The target was a bacterial transcriptional regulator with this sequence: MGFVSKEKFAVEVGKRIKKYREEAGMSQEELAHKCEMYRTYIGHLENGRYSPSAYILMKIAKSLKTPIQNLYP

The starting binder was a nanobody, numbered sequentially rather than by an antibody scheme: QVQLQESGGGLVQAGGSLRLSCAAAGRTSSILAVGWFRQAPGKEREFVGTMEWSDGSTYYADSVKGRFIISRDNAKNTVYLQMNSLKPEDTAVYYCAALVVDASTNTLYEYWGQGTQVTVSS

Predicted starting complex, target first:
Amino acid sequence: MGFVSKEKFAVEVGKRIKKYREEAGMSQEELAHKCEMYRTYIGHLENGRYSPSAYILMKIAKSLKTPIQNLYP
Amino acid sequence: QVQLQESGGGLVQAGGSLRLSCAAAGRTSSILAVGWFRQAPGKEREFVGTMEWSDGSTYYADSVKGRFIISRDNAKNTVYLQMNSLKPEDTAVYYCAALVVDASTNTLYEYWGQGTQVTVSS
Repeated sequence: MGFVSKEKFAVEVGKRIKKYREEAGMSQEELAHKCEMYRTYIGHLENGRYSPSAYILMKIAKSLKTPIQNLYP
Repeated sequence: QVQLQESGGGLVQAGGSLRLSCAAAGRTSSILAVGWFRQAPGKEREFVGTMEWSDGSTYYADSVKGRFIISRDNAKNTVYLQMNSLKPEDTAVYYCAALVVDASTNTLYEYWGQGTQVTVSS
């Protein structure tokens, strides 16, 4: 069968970013600082408005101290 | 693709002012925001401030609020960081960074300049 749509992928990645951020007890602002990103764009990623590039996703996984595999559906 | 080049760094006495420039080239129509970050020796790089491209809204770190002002010149694709009332603790390499969307894939990318040194003497 086929792959998930790009839109569904972005939404699922965003949900996982939020899940692991909240489990780590971090605000969006705290994660943004650790990732060298502005807080609004963490929110956009979590809501699935945009997909993160591979590099951005790597920075997020490292900042959350979680294997990058956890952020993929 | 977006390329960024900072300029305007230098040596300045405490209490003085300095204006940094960040010239953007390439696919600048895809920029969502341009931000400024800084890294002092032996410290992590920290957020300074950002400007949203669509409406010019700005946001600053508490440590620089009221002293630093981000502005831009739309005709030149250049963002400025006006730094006033400078303190020795503002000494750092200052970087601009652009957050860019690729409309075909709806994917966020970031692009960084090479940095410009600002040194504030007492």

All structures and outcomes here were predicted computationally, and none was tested experimentally.

## Round 1: Tyr109→Asn

Tyr109, in the binder's CDR3 loop, lay against target Ser53. Replacing it with asparagine was computed to be favorable, and the variant became the parent sequence.

Asn109 kept that contact, suggesting that a small serine needed no aromatic partner. Elsewhere, binder Glu52 gained a hydrogen bond to target Thr40 and binder Phe47 reached target Glu36, while some packing against target Tyr38, Tyr41 and Tyr50 was lost. These shifts did not clearly explain the gain.

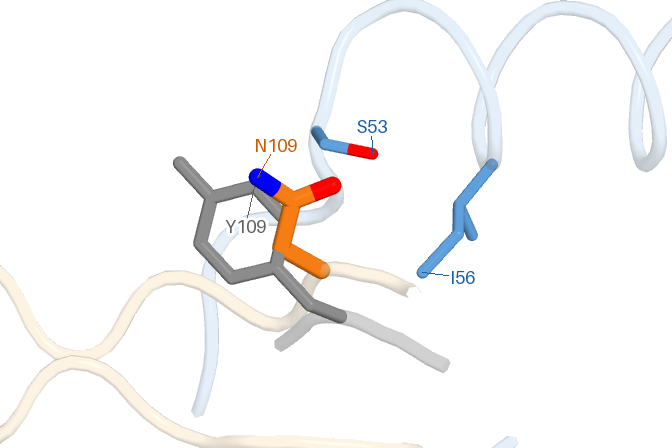
Tyr109→Asn is shown with the old side chain in gray, the new one in orange, and target Ser53 and Ile56 in blue. Here and below, any dashes link polar atoms that lie close in one sampled model; the text counts only contacts that most of the models share.

## Round 2: Leu32→Tyr, Gly35→Met, Leu99→Val

In CDR1, Leu32 touched target Tyr41 and Gly35 grazed target Met37, while Leu99 in CDR3 met target Met37, Tyr38 and Tyr41. Together, the substitutions were expected to reduce affinity sharply.

The variant could not be placed reliably on the target. Crowding in CDR1 or a shorter reach at position 99 could have been responsible.

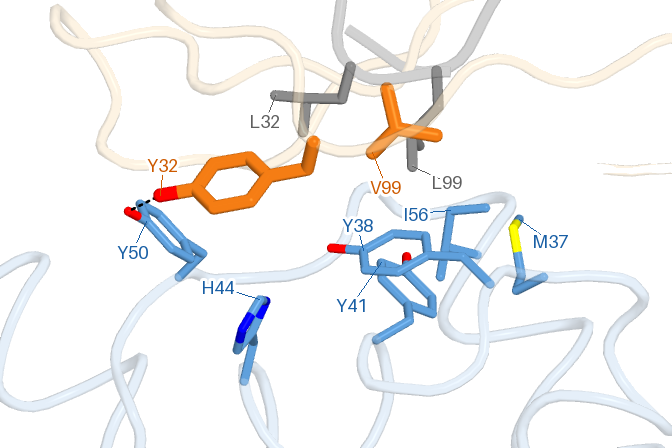
Leu32→Tyr and Leu99→Val are shown near target Met37, Tyr38, Tyr41 and Tyr50.

## Round 3: Leu108→Ile

The side chain of CDR3 Leu108 nestled among target Tyr41, Leu45 and Tyr50, and its backbone hydrogen-bonded to target Ser51 and Ser53. Isoleucine was computed to be strongly unfavorable.

No dependable binding arrangement emerged. Isoleucine branches closer to the backbone than leucine does, a shape that may have fitted poorly among this parent's neighboring residues.

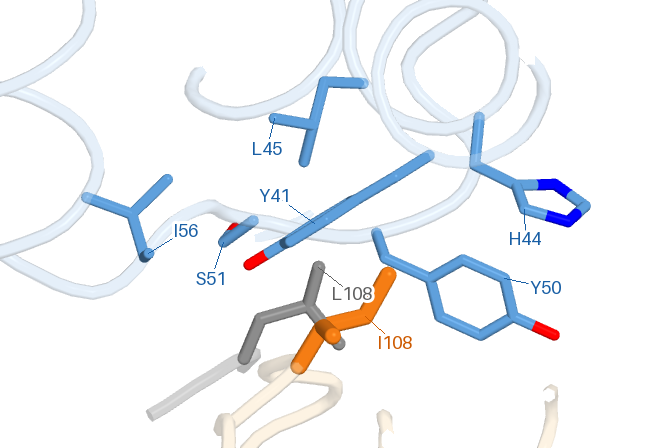
Leu108→Ile appears among target Tyr41, Leu45, Tyr50 and Ile56.

## Round 4: Leu32→Ile, Gly35→Asp, Leu108→Tyr

Binder Leu32 and Leu108 both contacted target Tyr41, with Leu108 also reaching target Leu45 and Tyr50; binder Gly35 only brushed target Met37. A large reduction in affinity was expected from this set.

The modelled complex was too uncertain to interpret. Burying an aspartate or forcing tyrosine into a leucine's space could be costly, but neither effect was isolated.

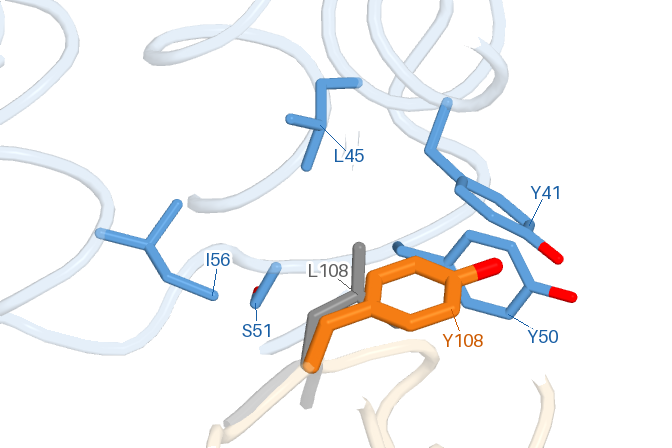
Leu108→Tyr is overlaid on the parent's pose near target Tyr41, Leu45 and Tyr50.

## Round 5: Glu110→Thr

Glu110 in CDR3 formed a salt bridge with target Lys59 and rested against target Met37, Tyr55 and Ile56. Threonine here was computed to be highly unfavorable.

The binder's position became uncertain. Being short and neutral, threonine could not reproduce the charge pairing with lysine, a likely reason for the loss.

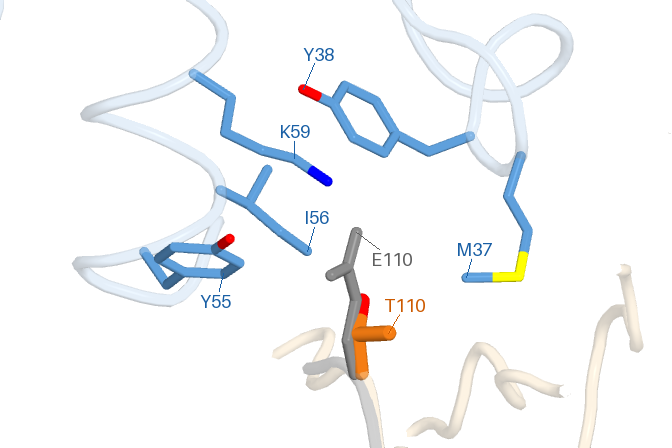
Glu110→Thr is laid onto the parent's pose beside target Met37, Tyr55, Ile56 and Lys59.

## Round 6: Val101→Ser

Val101, also in CDR3, leaned on target Tyr50. The change to serine was expected to reduce affinity greatly.

No trustworthy contacts could be assigned. Valine offers a nonpolar surface to an aromatic ring, and the smaller, polar serine probably covered the tyrosine less well.

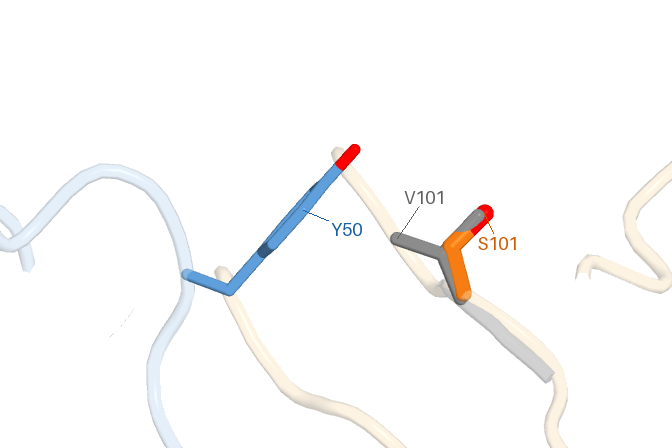
Val101→Ser is superimposed on the parent's pose next to target Tyr50.

## Round 7: Glu52→Tyr

In CDR2, Glu52 touched and hydrogen-bonded to Thr40 and Tyr41 on a target helix. Substituting tyrosine was computed to be very unfavorable.

The prediction did not settle on a reliable complex. A bulky ring may have been unable to take over the hydrogen bonding of a flexible, acidic side chain.

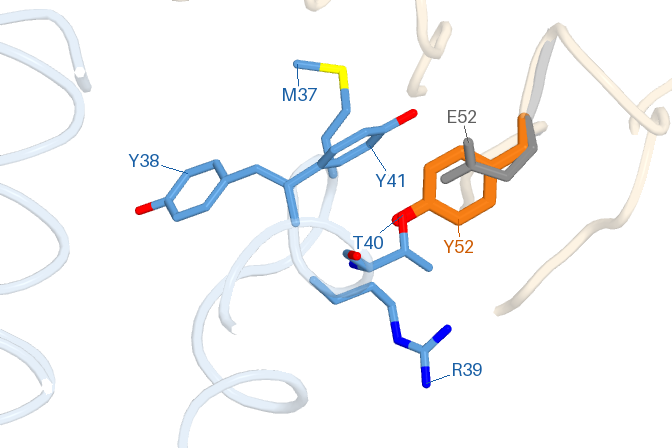
Glu52→Tyr is placed on the parent's pose near target Tyr38, Thr40 and Tyr41.

## Round 8: Ala33→Tyr, Thr107→Val, Leu108→Ile

Ala33 in CDR1 scarcely reached target Met37. In CDR3, Thr107 lay along target Ser51 and Ser53, and Leu108 met target Tyr41, Leu45 and Tyr50. The combination was expected to enhance affinity greatly, and it became the parent sequence, with Asn109 retained.

Tyr33 fitted against target Tyr38 and Tyr41 and hydrogen-bonded to the Tyr38 backbone. Val107 still touched target Ser53. Ile108 exchanged target Tyr41 for Ile56 while keeping its backbone pairing with both serines. Binder Leu32 and Phe37 gained contact with target Tyr50 and Met37, respectively, and binder Glu44 hydrogen-bonded to target His33. Binder Phe47 and Glu52 lost their contacts with target Glu36 and Thr40.

The new tyrosine was a plausible contributor, but no substitution could be credited separately. Leu108→Ile alone had been computed to be strongly unfavorable, so its effect apparently depended on its neighbors.

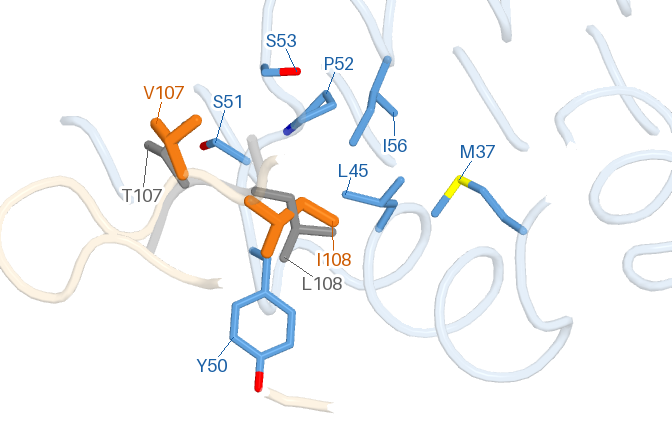
Leu108→Ile and Thr107→Val are shown with target Leu45, Tyr50, Ser51, Ser53 and Ile56.

## Round 9: Tyr33→Glu, Leu99→Phe

Binder Tyr33 engaged target Tyr38 and Tyr41, and binder Leu99 also touched the latter. This pair of substitutions was computed to be strongly unfavorable.

No convincing placement was found. Glutamate may have brought an unwelcome charge between the rings, or phenylalanine may have overfilled the adjoining space.

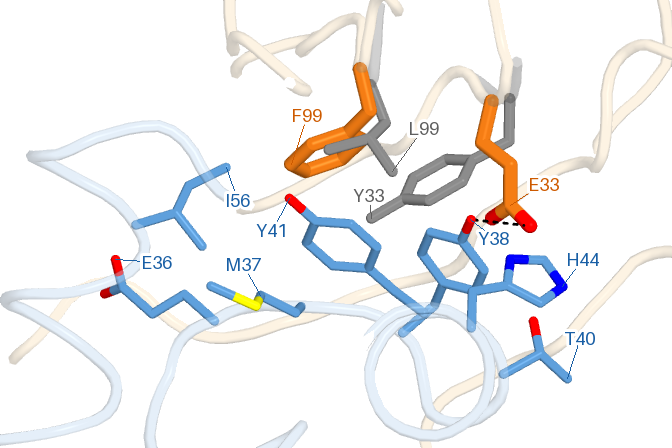
Tyr33→Glu and Leu99→Phe appear beside target Met37, Tyr38 and Tyr41.

## Round 10: Thr50→Gly, Tyr59→Phe, Leu99→Gln

Thr50 and Tyr59 in CDR2 both contacted target Tyr38, while binder Leu99 sat against target Tyr41. Changing all three was expected to reduce affinity substantially.

Phe59 and Gln99 kept those partners, but Gly50 made no lasting contact. Binder Glu110 reached target Tyr55, whereas the hydrogen bonds from binder Tyr33 and Glu44 disappeared, as did binder Phe37's contact with target Met37. A gap at position 50 or polarity at position 99 may have loosened the surrounding interface.

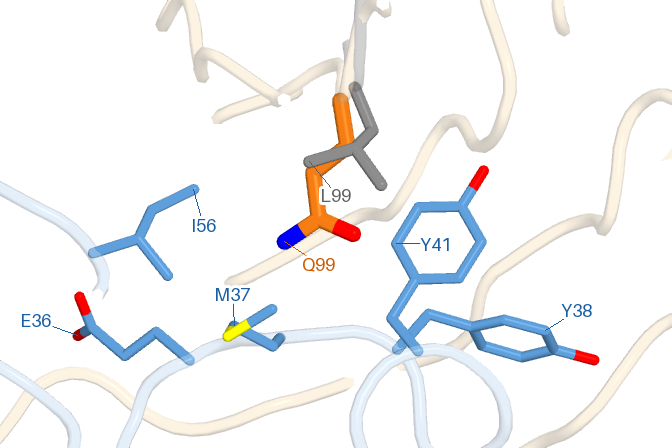
Leu99→Gln is shown with target Met37, Tyr38 and Tyr41.

## Round 11: Thr50→Phe

Binder Thr50, which rested against target Tyr38, was next changed alone. The computed effect of phenylalanine was highly unfavorable.

The resulting structure was too doubtful to read. The space beside the target's ring probably accommodated a compact side chain better than another ring.

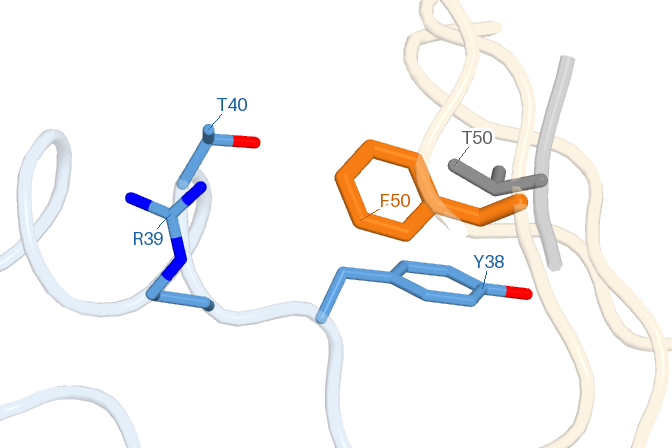
Thr50→Phe is drawn near target Tyr38, Arg39 and Thr40.

## Round 12: Glu52→Ile, Ile108→Val

Binder Glu52 hydrogen-bonded to target Tyr41, and binder Ile108 occupied the patch formed by target Leu45, Tyr50 and Ile56. Affinity was expected to be much reduced by these substitutions.

The binding geometry remained unresolved. Isoleucine's side chain cannot hydrogen-bond, and valine fills less space than isoleucine, so either change could have contributed.

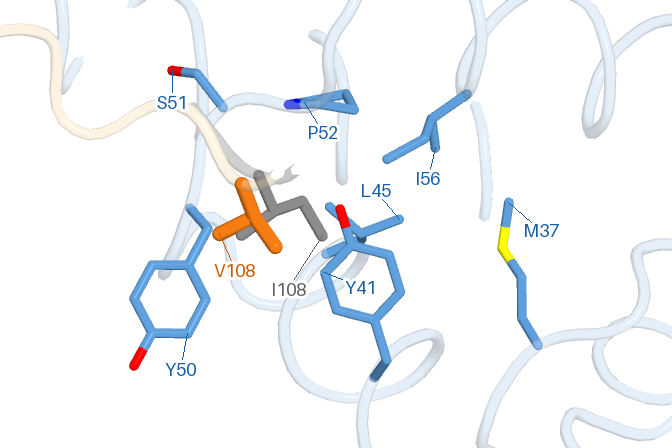
Ile108→Val is shown among target Leu45, Tyr50 and Ile56.

## Round 13: Tyr59→Asp, Leu99→Asn

Binder Tyr59 and Leu99 lay against target Tyr38 and Tyr41, respectively. Their joint replacement was computed to be very unfavorable.

The variant had no well-defined position on the target. Both new residues were smaller and more polar, and perhaps left the target's rings poorly covered.

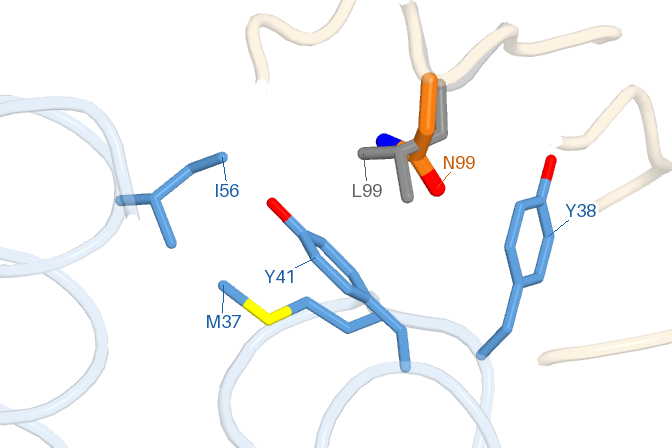
Leu99→Asn appears near target Met37, Tyr38 and Tyr41.

## Round 14: Tyr59→Lys, Glu110→Met

Binder Tyr59 touched target Tyr38, and binder Glu110 paired with target Lys59. These substitutions were expected to reduce affinity by a wide margin.

The binder's new lysine still met target Tyr38, while Met110 contacted target Met37 and formed no salt bridge. Binder Glu52 also lost its packing against target Tyr41. Losing the negative charge was a reasonable explanation, consistent with round 5, although the lysine could have shared the blame.

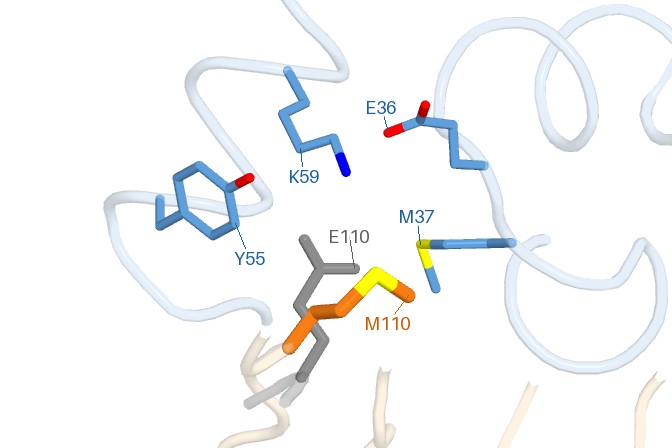
Glu110→Met is drawn with target Glu36, Met37, Tyr55 and Lys59.

## Round 15: Tyr59→Phe

This substitution removed only the hydroxyl from binder Tyr59, a neighbor of target Tyr38. It was expected to leave affinity about unchanged, and the parent sequence was kept.

Phe59 preserved the contact, implying that the ring sufficed in this setting. That pointed toward the other substitutions as the source of the loss in round 10.

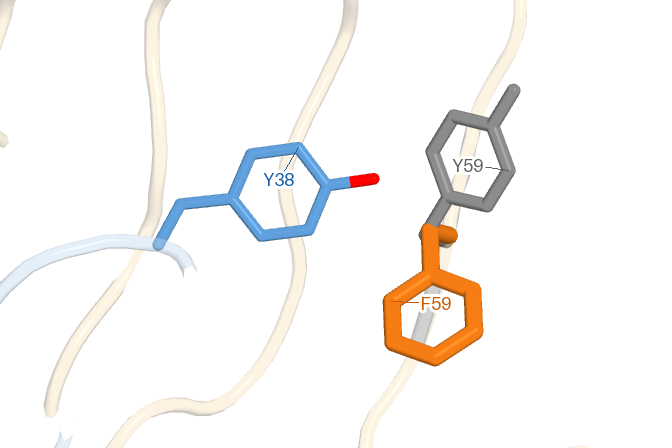
Tyr59→Phe is shown beside target Tyr38.

## Round 16: Tyr33→Phe, Asn109→Ser

Binder Tyr33 touched target Tyr38 and Tyr41 and hydrogen-bonded to the former's backbone, while binder Asn109 now hydrogen-bonded to target Ser53. Together, the changes were computed to be strongly unfavorable.

No credible interface was obtained. Phenylalanine lacks the hydroxyl that probably anchored Tyr33, but the shorter serine might also have mattered.

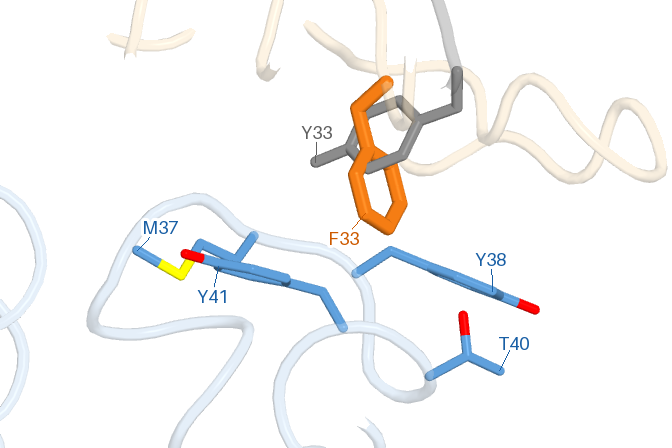
Tyr33→Phe appears with target Met37, Tyr38, Thr40 and Tyr41.

## Round 17: Gly35→Ala, Glu110→Asp

Binder Gly35 had no persistent target partner, and binder Glu110 held the salt bridge to target Lys59. This pair was computed to be favorable and was carried into the parent sequence.

Asp110 kept the salt bridge, while Ala35 still made no stable contact. Binder Glu52 reached target Tyr38, and binder Tyr59 gained packing and a hydrogen bond with target Arg39. Alanine may have stiffened the binder, or the shorter acid may have let it sit closer; their effects were not separated.

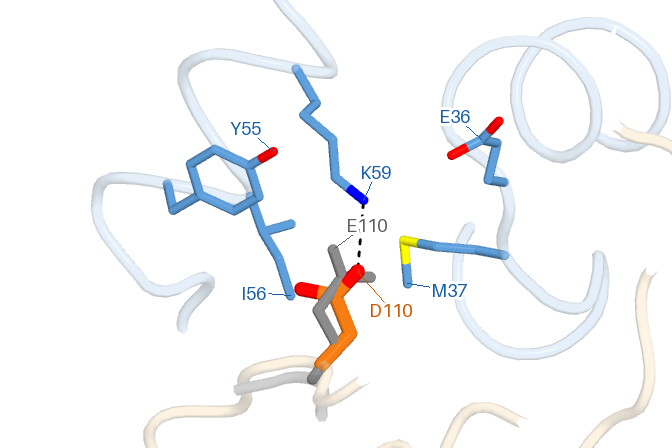
Glu110→Asp is shown near target Met37, Tyr55, Ile56 and Lys59.

## Round 18: Tyr33→Ala, Asn106→Gly, Asp110→Glu

Binder Tyr33 engaged target Tyr38 and Tyr41, and binder Asp110 paired with target Lys59. Asn106 in CDR3 touched target Tyr50 and hydrogen-bonded to the backbones of target Arg49 and Ser51. A steep reduction in affinity was expected from the set.

The complex could not be modelled with confidence. Earlier parents had tolerated Ala33 and Glu110, but losing the tyrosine's contacts while loosening CDR3 with glycine may have been too costly.

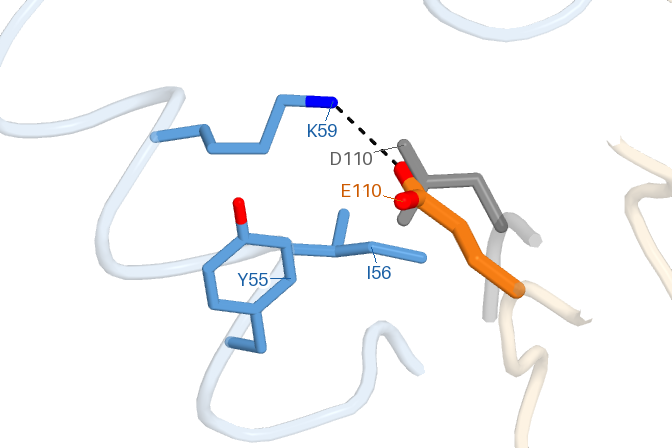
Asp110→Glu is drawn beside target Tyr55, Ile56 and Lys59.

## The resulting design

The best design came from round 17 and carried Ala33→Tyr, Gly35→Ala, Thr107→Val, Leu108→Ile, Tyr109→Asn and Glu110→Asp. It was computed to be far more favorable than the starting binder, with a confidently predicted interface.

Its sequence was: QVQLQESGGGLVQAGGSLRLSCAAAGRTSSILYVAWFRQAPGKEREFVGTMEWSDGSTYYADSVKGRFIISRDNAKNTVYLQMNSLKPEDTAVYYCAALVVDASTNVINDYWGQGTQVTVSS

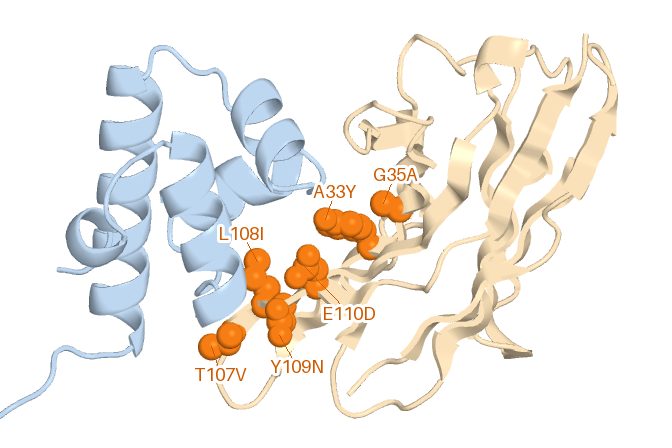
The whole complex is shown with the target in pale blue, the binder in pale orange, and side chains that differ from the start as orange spheres.

## What the predictions favored

Around target Tyr38 and Tyr41, the predictions favored a binder with tyrosine at position 33, leucines at 32 and 99, a compact threonine at 50 and a hydrogen-bonding glutamate at 52. Binder position 59 accepted either tyrosine or phenylalanine when they were compared, and position 35 stayed small.

Along the target's loop from Arg49 to Ser53, the favored CDR3 paired backbone to backbone through Asn106 and Ile108, with Val107 and Asn109 beside target Ser53. Nonpolar Val101 covered target Tyr50, and an aliphatic residue at 108 met target Leu45 and Tyr50, although isoleucine was favored only in designs that also carried Tyr33 and Val107. An acid at binder position 110 complemented target Lys59, while the unvaried framework residues Phe37, Arg45 and Trp112 surrounded target Glu36.

Single substitutions argued against large rings at binder positions 50 and 52, a small polar residue at 101, and loss of the charge at 110. Combined substitutions suggested, less firmly, avoiding bulk or charge at 35 and the replacement of Tyr33 or Leu99.